User: The target site here has one tryptophan, the only one in the whole chain, on a strand beside a mostly greasy surface. The protein is a haloacid dehalogenase-like hydrolase from Bacteroidales, possibly just one domain of it, and the binder is a nanobody. These are the sequences to start from.

Target: MHGGATLALAETVAGLGSMILCNPDEFVVGMQVSGNHISSAHEGDTVRAVGTIIHKGRSSHIWNVDVFTSTDKLVSSVRVVNSILKKR

Starting nanobody: QVQLVESGGGLVQAGGSLRLSCVVSGSTVIFSFEGWYRQAPGKQRELVAAIIGDIIILYVDSVKGRFTISKDNAKKTVYLQMNSLKPEDTADYFCNLRNFGYDKFAVWGQGTQVTVSS

How does the nanobody sit on that surface, and how far can the answers be trusted?

Reply: The tryptophan is the target's W63. Near it, the target offers strand residues R48 to I54 and a helix face with V13, L16, I20 and L21. The nanobody meets them mainly through CDR2, whose I55, I57 and Y59 form backbone hydrogen bonds with the target's A49, G51 and I53. F33 in CDR1 and the framework residues L47, V60, D61 and K64 add contacts around this core. Numbers run sequentially along each chain, so they aren't a standard antibody scheme. The structures and the verdicts on binding are all computed; none of it comes from an experiment.

User: Take L58 in CDR2 first. What does the variant L58H do, with histidine replacing leucine?

Reply: It ranks far worse than the starting design, which remains the incumbent. L58 lies against the target's G51 and W63, a greasy side chain beside a large aromatic one. H58 has no reliably modelled position, so neither contact can be counted on. A likely reason is polarity: histidine is less at home than leucine against that surface.

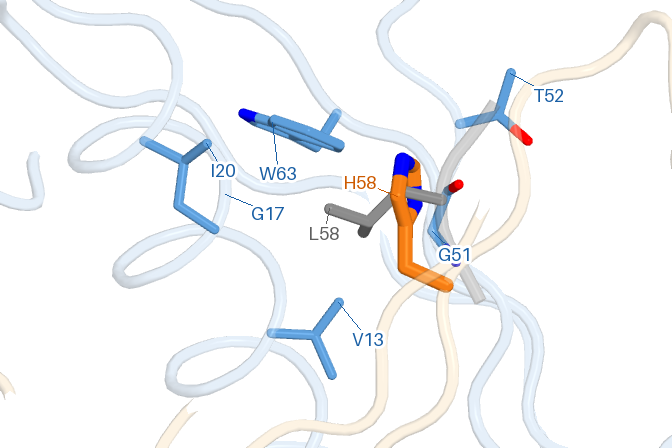
L58H in close-up, with the old side chain in gray, the new one in orange and the target's V13, G17, I20, G51, T52 and W63 in blue. Throughout, dashed lines are the polar contacts of just the one model drawn; only those that persist from model to model count as bonds in the text.

User: Two positions earlier in CDR2 is I56. What about I56L, which keeps the side chain greasy and the same size?

Reply: The modelled interface deteriorates badly, and the starting design stays in place. I56 rests on the target's V13, and so does L56. Elsewhere, the binder's I52 even picks up L16 and its D61 picks up T52. The listed contacts therefore don't explain the drop. Isoleucine and leucine differ in where they branch, so shape may matter here, but that is only a guess.

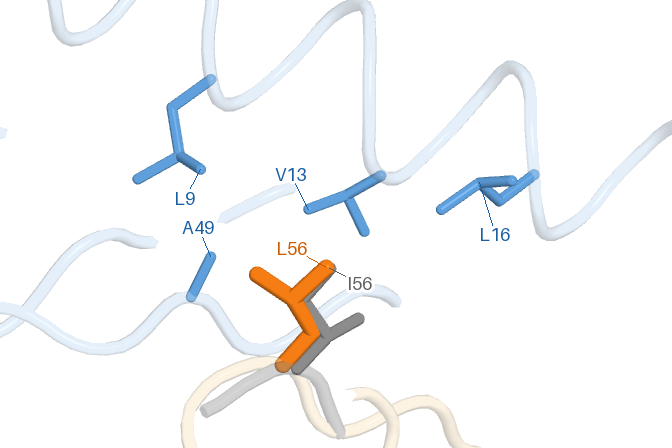
I56L in close-up, with the target's L9, V13, L16 and A49.

User: And I56P, which puts a proline at that same position?

Reply: This replacement is expected to hurt, again by a large margin, so I56 is kept. The isoleucine's contact with the target's V13 is no longer dependable, because P56 can't be placed with confidence. Proline is rigid, and I56 sits between I55 and I57, which both hold the target through their backbones. That stiffness probably suits this stretch poorly.

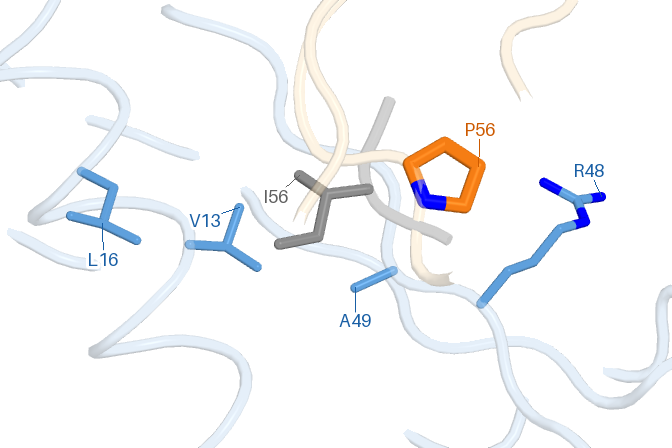
I56P in close-up, with the target's V13, L16, R48 and A49.

User: I52 is also in CDR2. What happens with I52V, which trims the side chain slightly?

Reply: Nothing much: the variant ranks about level with the incumbent and isn't carried forward. I52 lies on the target's I20, while V52 makes only light contact with I20 and L16. Valine is a little smaller but just as greasy, which may be why the looser fit costs so little in the prediction.

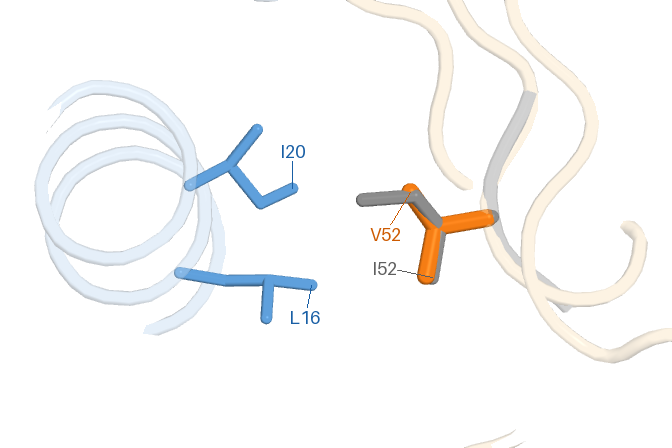
I52V in close-up, with the target's L16 and I20.

User: Now CDR3. R98Y replaces a charged arginine with an aromatic tyrosine. How does that fare?

Reply: It ranks worse, a plain loss rather than a huge one, and R98 stays. The arginine has only a slight contact with the target's I20, and Y98 has no lasting contact at all. Meanwhile the binder's D61 gains the target's T52. Losing so light a touch is thin grounds for the result, so the contacts leave it largely unexplained.

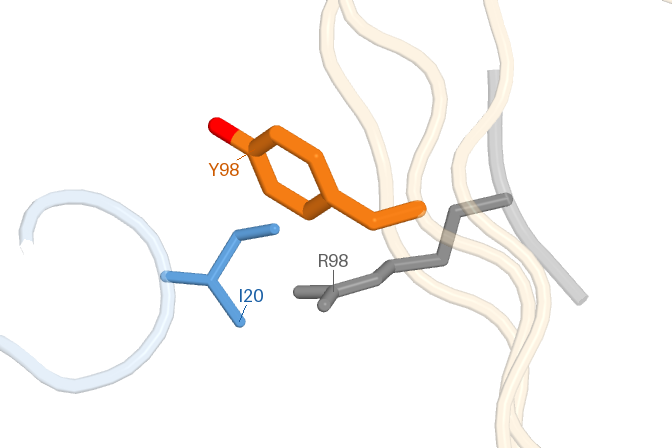
R98Y in close-up, with the target's I20.

User: Back in CDR2, consider I57F, a flat aromatic ring in place of a branched side chain.

Reply: This variant ranks better and becomes the new incumbent, so F57 is carried forward. I57 covers the target's V50 and bonds through its backbone to A49 and G51. F57 keeps all of that and also lies along R48. The binder's I52 reaches L16 as well. The likely reason is size: the larger ring can cover the valine and the arginine's side chain together.

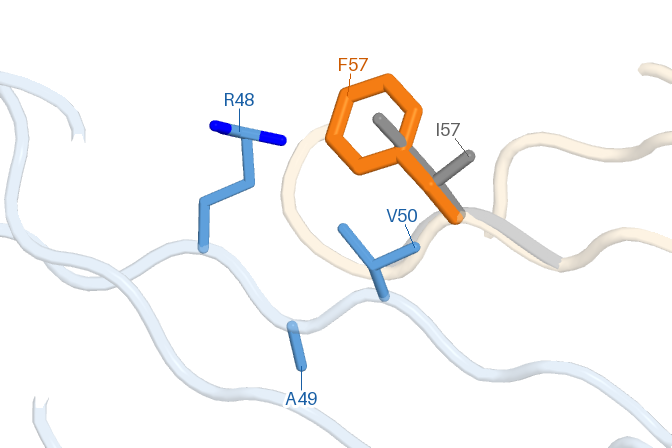
I57F in close-up, with the target's R48, A49 and V50.

User: With F57 in place, what does I56L do right next to it?

Reply: The modelled interface deteriorates sharply, and the incumbent keeps I56. As in the starting background, both the isoleucine and the leucine rest on the target's V13. This time other contacts go: the binder's I52 loses I20, and its D61 loses I54. Those losses may contribute, though they weren't seen when I56L was tried before F57, so they can't be the whole story.

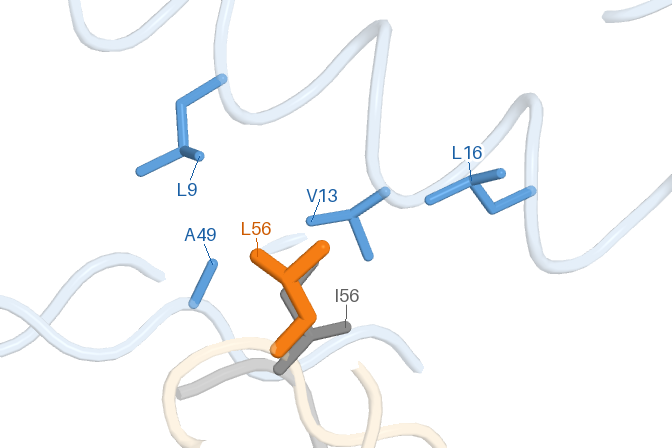
I56L beside F57 in close-up, with the target's L9, V13, L16 and A49.

User: Turn to F100 in CDR3. F100L gives up an aromatic ring for a smaller greasy side chain. What is the verdict?

Reply: It is expected to help, and L100 joins F57 in the new incumbent. The contacts seem to point the other way. F100 lies against the target's L16 and I20, whereas L100 has only a light touch on I20. Leucine's smaller size may relieve some crowding, but nothing in the contacts shows that, so the gain is best treated as unexplained.

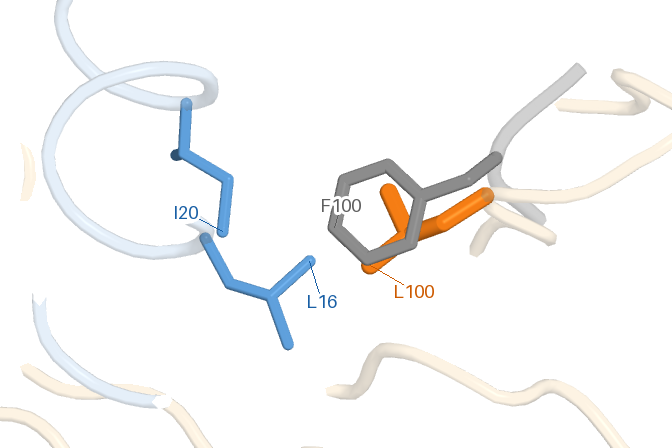
F100L in close-up, with the target's L16 and I20.

User: Suppose position 56 takes the largest side chain of all, in I56W?

Reply: The variant ranks worse, and I56 remains. Where the isoleucine meets only the target's V13, W56 spreads over L9, T12, V13 and L16. More contact clearly doesn't guarantee a better predicted interface. The tryptophan's bulk may come at a cost, but the listed contacts don't show where.

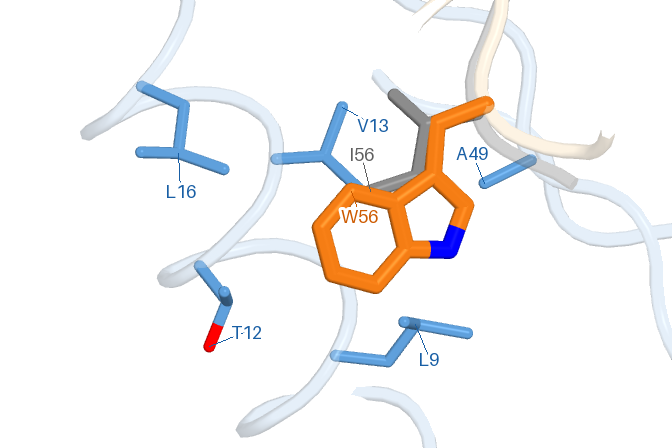
I56W in close-up, with the target's L9, T12, V13, L16 and A49.

User: Further along CDR3 there is F105. What does F105I change?

Reply: Practically nothing: the prediction is about even, and the incumbent keeps F105. Neither the phenylalanine nor the isoleucine has a lasting contact with the target. A side chain that doesn't take part in the interface has little direct way to alter it, which fits the flat result.

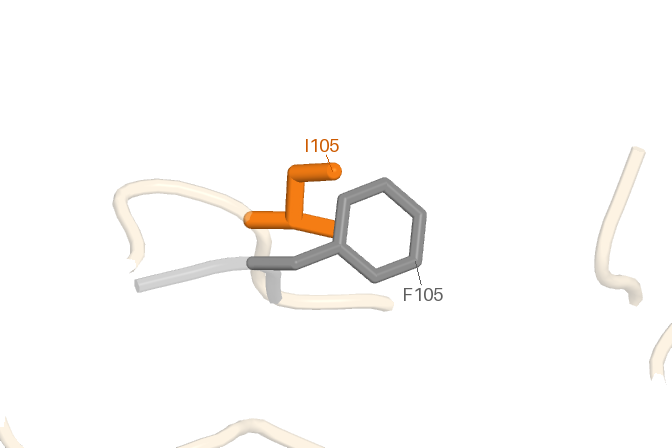
F105I in close-up, where no target residue is near enough to be drawn.

User: Y59 closes CDR2. Y59N replaces its aromatic ring with a small polar side chain. How does it rank?

Reply: Far worse, so Y59 stays. The tyrosine does two jobs: its ring covers the target's V50, and its backbone bonds to G51 and I53. N59 keeps the backbone bonds but loses the contact with V50. Asparagine is probably too small and polar to cover a greasy valine, and the backbone bonds alone don't rescue the prediction.

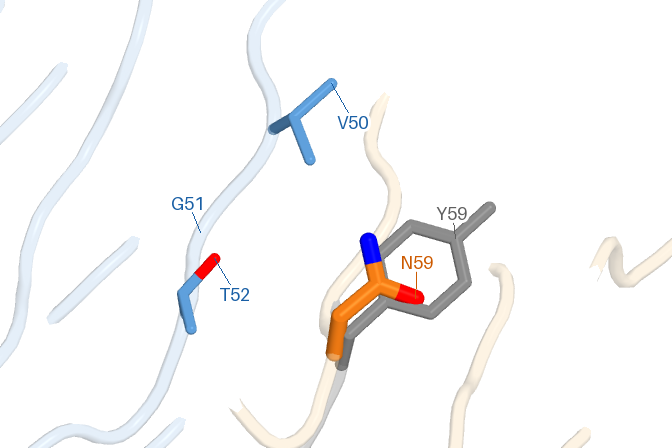
Y59N in close-up, with the target's V50, G51 and T52.

User: What about CDR1, where F33L swaps an aromatic ring for leucine?

Reply: The two rank about the same, and F33 is retained. Both side chains sit on the target's I20. That contact is greasy against greasy either way, so the model seems not to need a ring here.

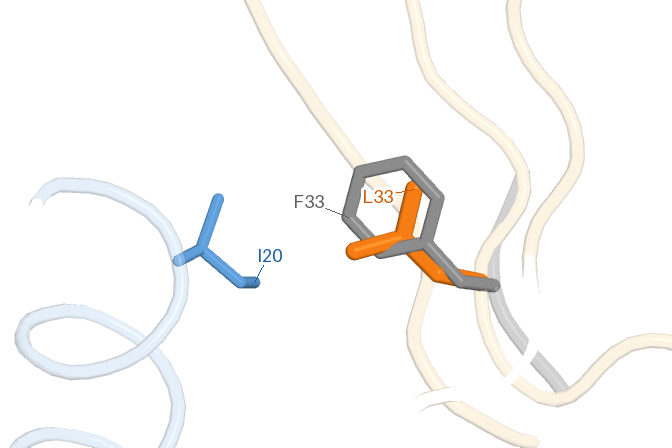
F33L in close-up, with the target's I20.

User: And F33P, with proline at the same place?

Reply: No real change here either, so the incumbent still carries F33. P33 rests on the target's I20 just as the phenylalanine does. Proline's ring is small but nonpolar, which may be enough for this contact. Its stiffness shows no predicted penalty at this position.

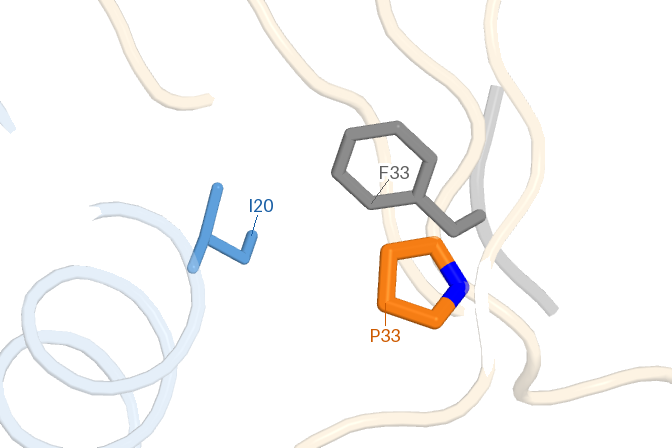
F33P in close-up, with the target's I20.

User: The next variant makes three replacements together: F33G in CDR1, plus F57L and L58N in CDR2. What comes of the set?

Reply: The modelled interface deteriorates heavily, and none of the three is kept. In the incumbent, F33 meets the target's I20, F57 covers R48 and V50 while its backbone bonds to A49 and G51, and L58 meets G51 and W63. In the variant, none of the three new residues has a trustworthy position. Together they remove a good deal of greasy surface, a likely factor. The blame can't be divided among them, though L58H already showed a polar replacement at 58 doing badly by itself.

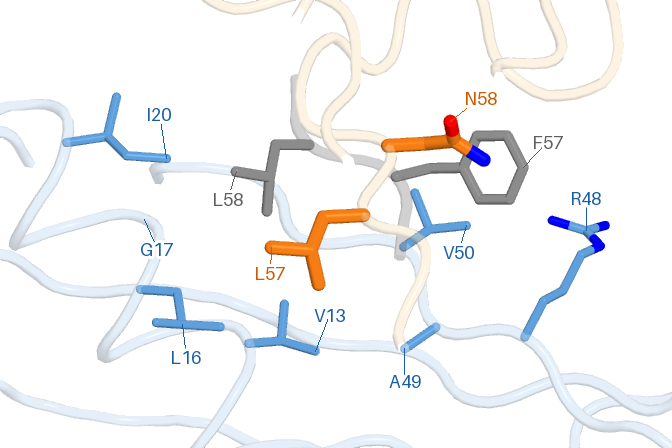
F57L and L58N in close-up, with the target's V13, L16, G17, I20, R48, A49 and V50.

User: Another triple: V29K and E34Y in CDR1, with G101S in CDR3. Does it move the prediction?

Reply: Yes, it ranks better, and K29, Y34 and S101 all enter the incumbent. The contacts say nothing about why. None of the three positions has a lasting contact with the target, before or after. The set adds a positive charge and removes a negative one, but whether that matters can't be told, nor which replacement does the work.

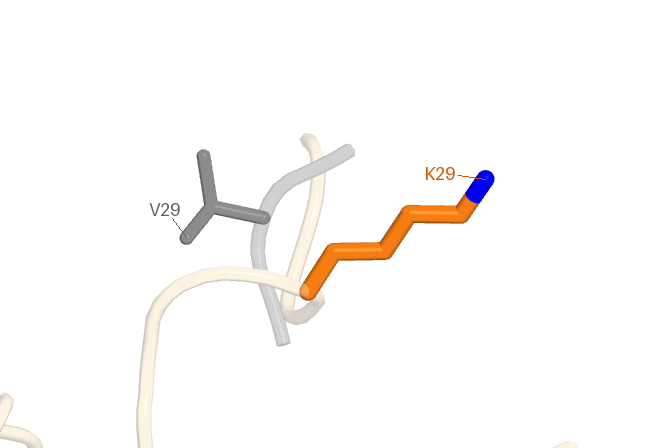
V29K in close-up, where no target residue is near enough to be drawn.

User: I55 is another of the CDR2 residues bonded through the backbone. What does I55Y do?

Reply: It leaves the ranking about where it was, and I55 is kept. The isoleucine lies along the target's R48, while Y55 lies against T46 instead. The backbone bond to A49 survives, and the binder's D61 gains T52. The preserved backbone bond may explain why one side chain can stand in for another here.

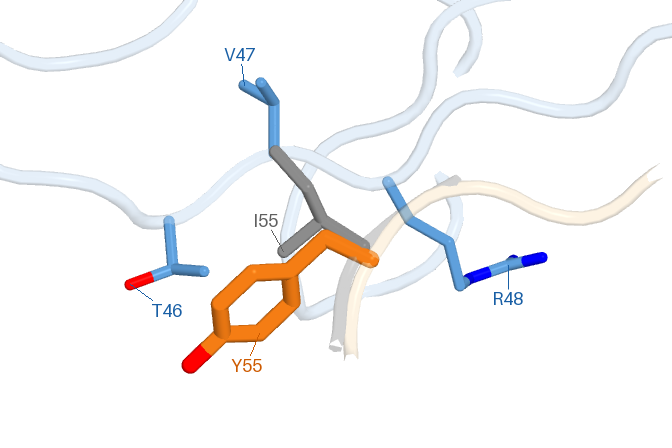
I55Y in close-up, with the target's T46, V47 and R48.

User: And I55L?

Reply: About even again, with no change of incumbent. L55 keeps the contact with the target's R48, adds T46 and holds the same backbone bond to A49. Leucine is as greasy and as large as isoleucine, so a similar prediction is unsurprising. The extra contact with T46 brings no visible gain.

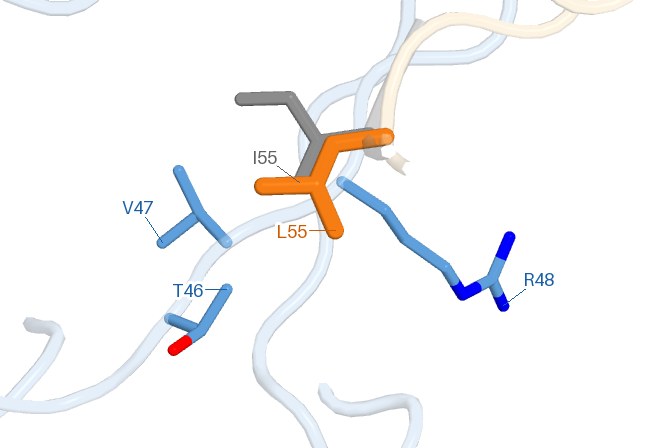
I55L in close-up, with the target's T46, V47 and R48.

User: Here is a variant with F33Y, Y59W and L100M, one replacement each in CDR1, CDR2 and CDR3. How does it compare?

Reply: It is expected to hurt, and by a lot, so all three are dropped. Yet every listed contact at those positions survives. Residues 33 and 100 still meet the target's I20, and W59 still covers V50 and bonds through its backbone to G51 and I53. The binder's D61 even gains T52, and its K64 gains a hydrogen bond to T52 and a salt bridge with D66. The contacts don't account for the fall, and the three replacements can't be told apart.

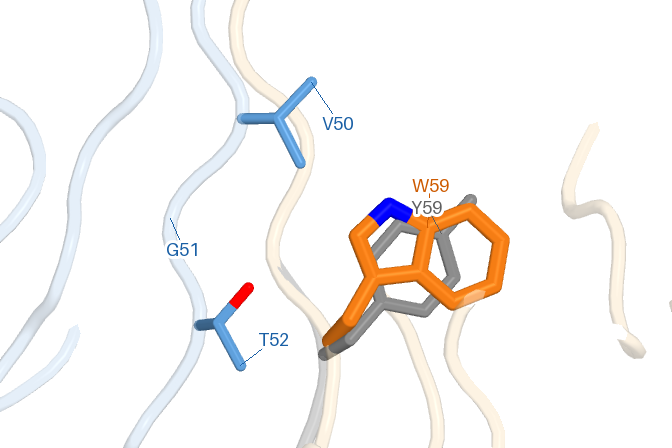
Y59W in close-up, with the target's V50, G51 and T52.

User: What about F33I alone, a branched greasy side chain in CDR1?

Reply: The prediction barely shifts, and F33 stays. I33 sits on the target's I20, as the phenylalanine does. It behaves like F33L, which suggests that a nonpolar side chain of moderate size is sufficient here.

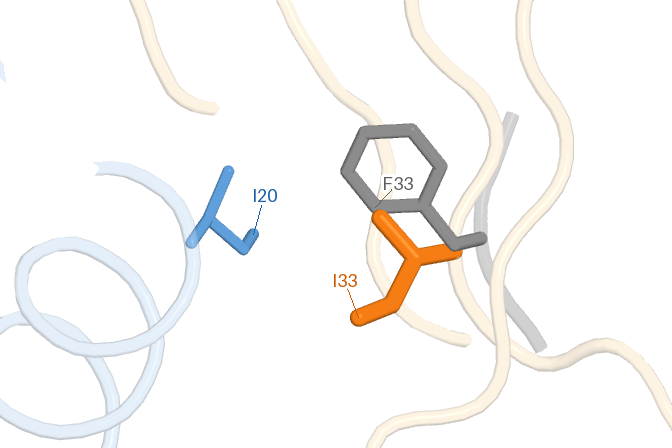
F33I in close-up, with the target's I20.

User: Which design is the overall best, and how does it differ from the start?

Reply: It is the incumbent that came out of the V29K, E34Y and G101S variant. It also carries I57F and F100L, and it is predicted to rank far better than the starting design, with a confidently modelled interface.

Best design: QVQLVESGGGLVQAGGSLRLSCVVSGSTKIFSFYGWYRQAPGKQRELVAAIIGDIIFLYVDSVKGRFTISKDNAKKTVYLQMNSLKPEDTADYFCNLRNLSYDKFAVWGQGTQVTVSS

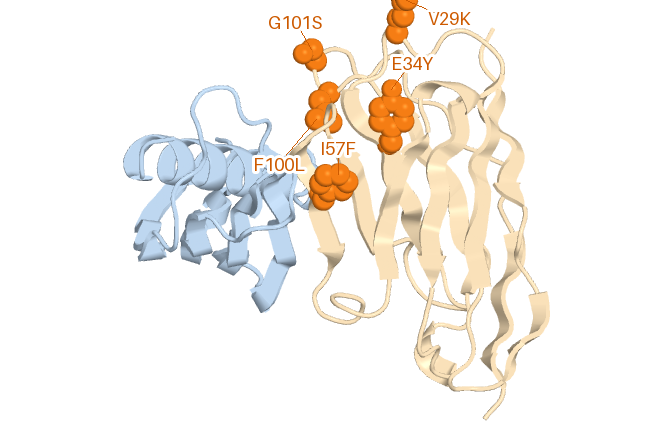
The whole final complex, with the target in pale blue, the nanobody in pale orange and the side chains that differ from the start as orange spheres.

User: So what does this target want from a binder?

Reply: The predictions favor a CDR2 that runs along the target's strand, with I55, F57 and Y59 bonding through their backbones to A49, G51 and I53. Side chains then decide much of the rest.

Position 57 favors a phenylalanine, which covers the target's R48 and V50; leucine there was tried only within a losing triple. Position 58 favors a greasy leucine near W63. Histidine hurts there by itself, and asparagine appeared only in that same triple. Position 59 favors tyrosine over V50. Asparagine loses that cover, while the case against tryptophan is unsettled because it came with two other replacements.

Position 56 is the strictest. Isoleucine on V13 outranks leucine, proline and tryptophan, even though leucine keeps the contact and tryptophan adds more. Counting contacts is therefore a poor guide there.

Other places are more forgiving. Position 55 accepts isoleucine, leucine or tyrosine, and 52 accepts isoleucine or valine. At 33, phenylalanine, leucine, isoleucine and proline all do about equally well against I20; glycine and tyrosine there were tried only in losing combinations. In CDR3, leucine is preferred to phenylalanine at 100, and arginine to tyrosine at 98, though the contacts explain neither well. Position 105 looks indifferent to the one change tried.

The framework residues L47, V60, D61 and K64 also touch the target, but none was varied, so their importance is untested. The trio K29, Y34 and S101 is favored only as a set. What the predictions advise against is a polar side chain at 58, a small polar one at 59, and any of the tested replacements for I56.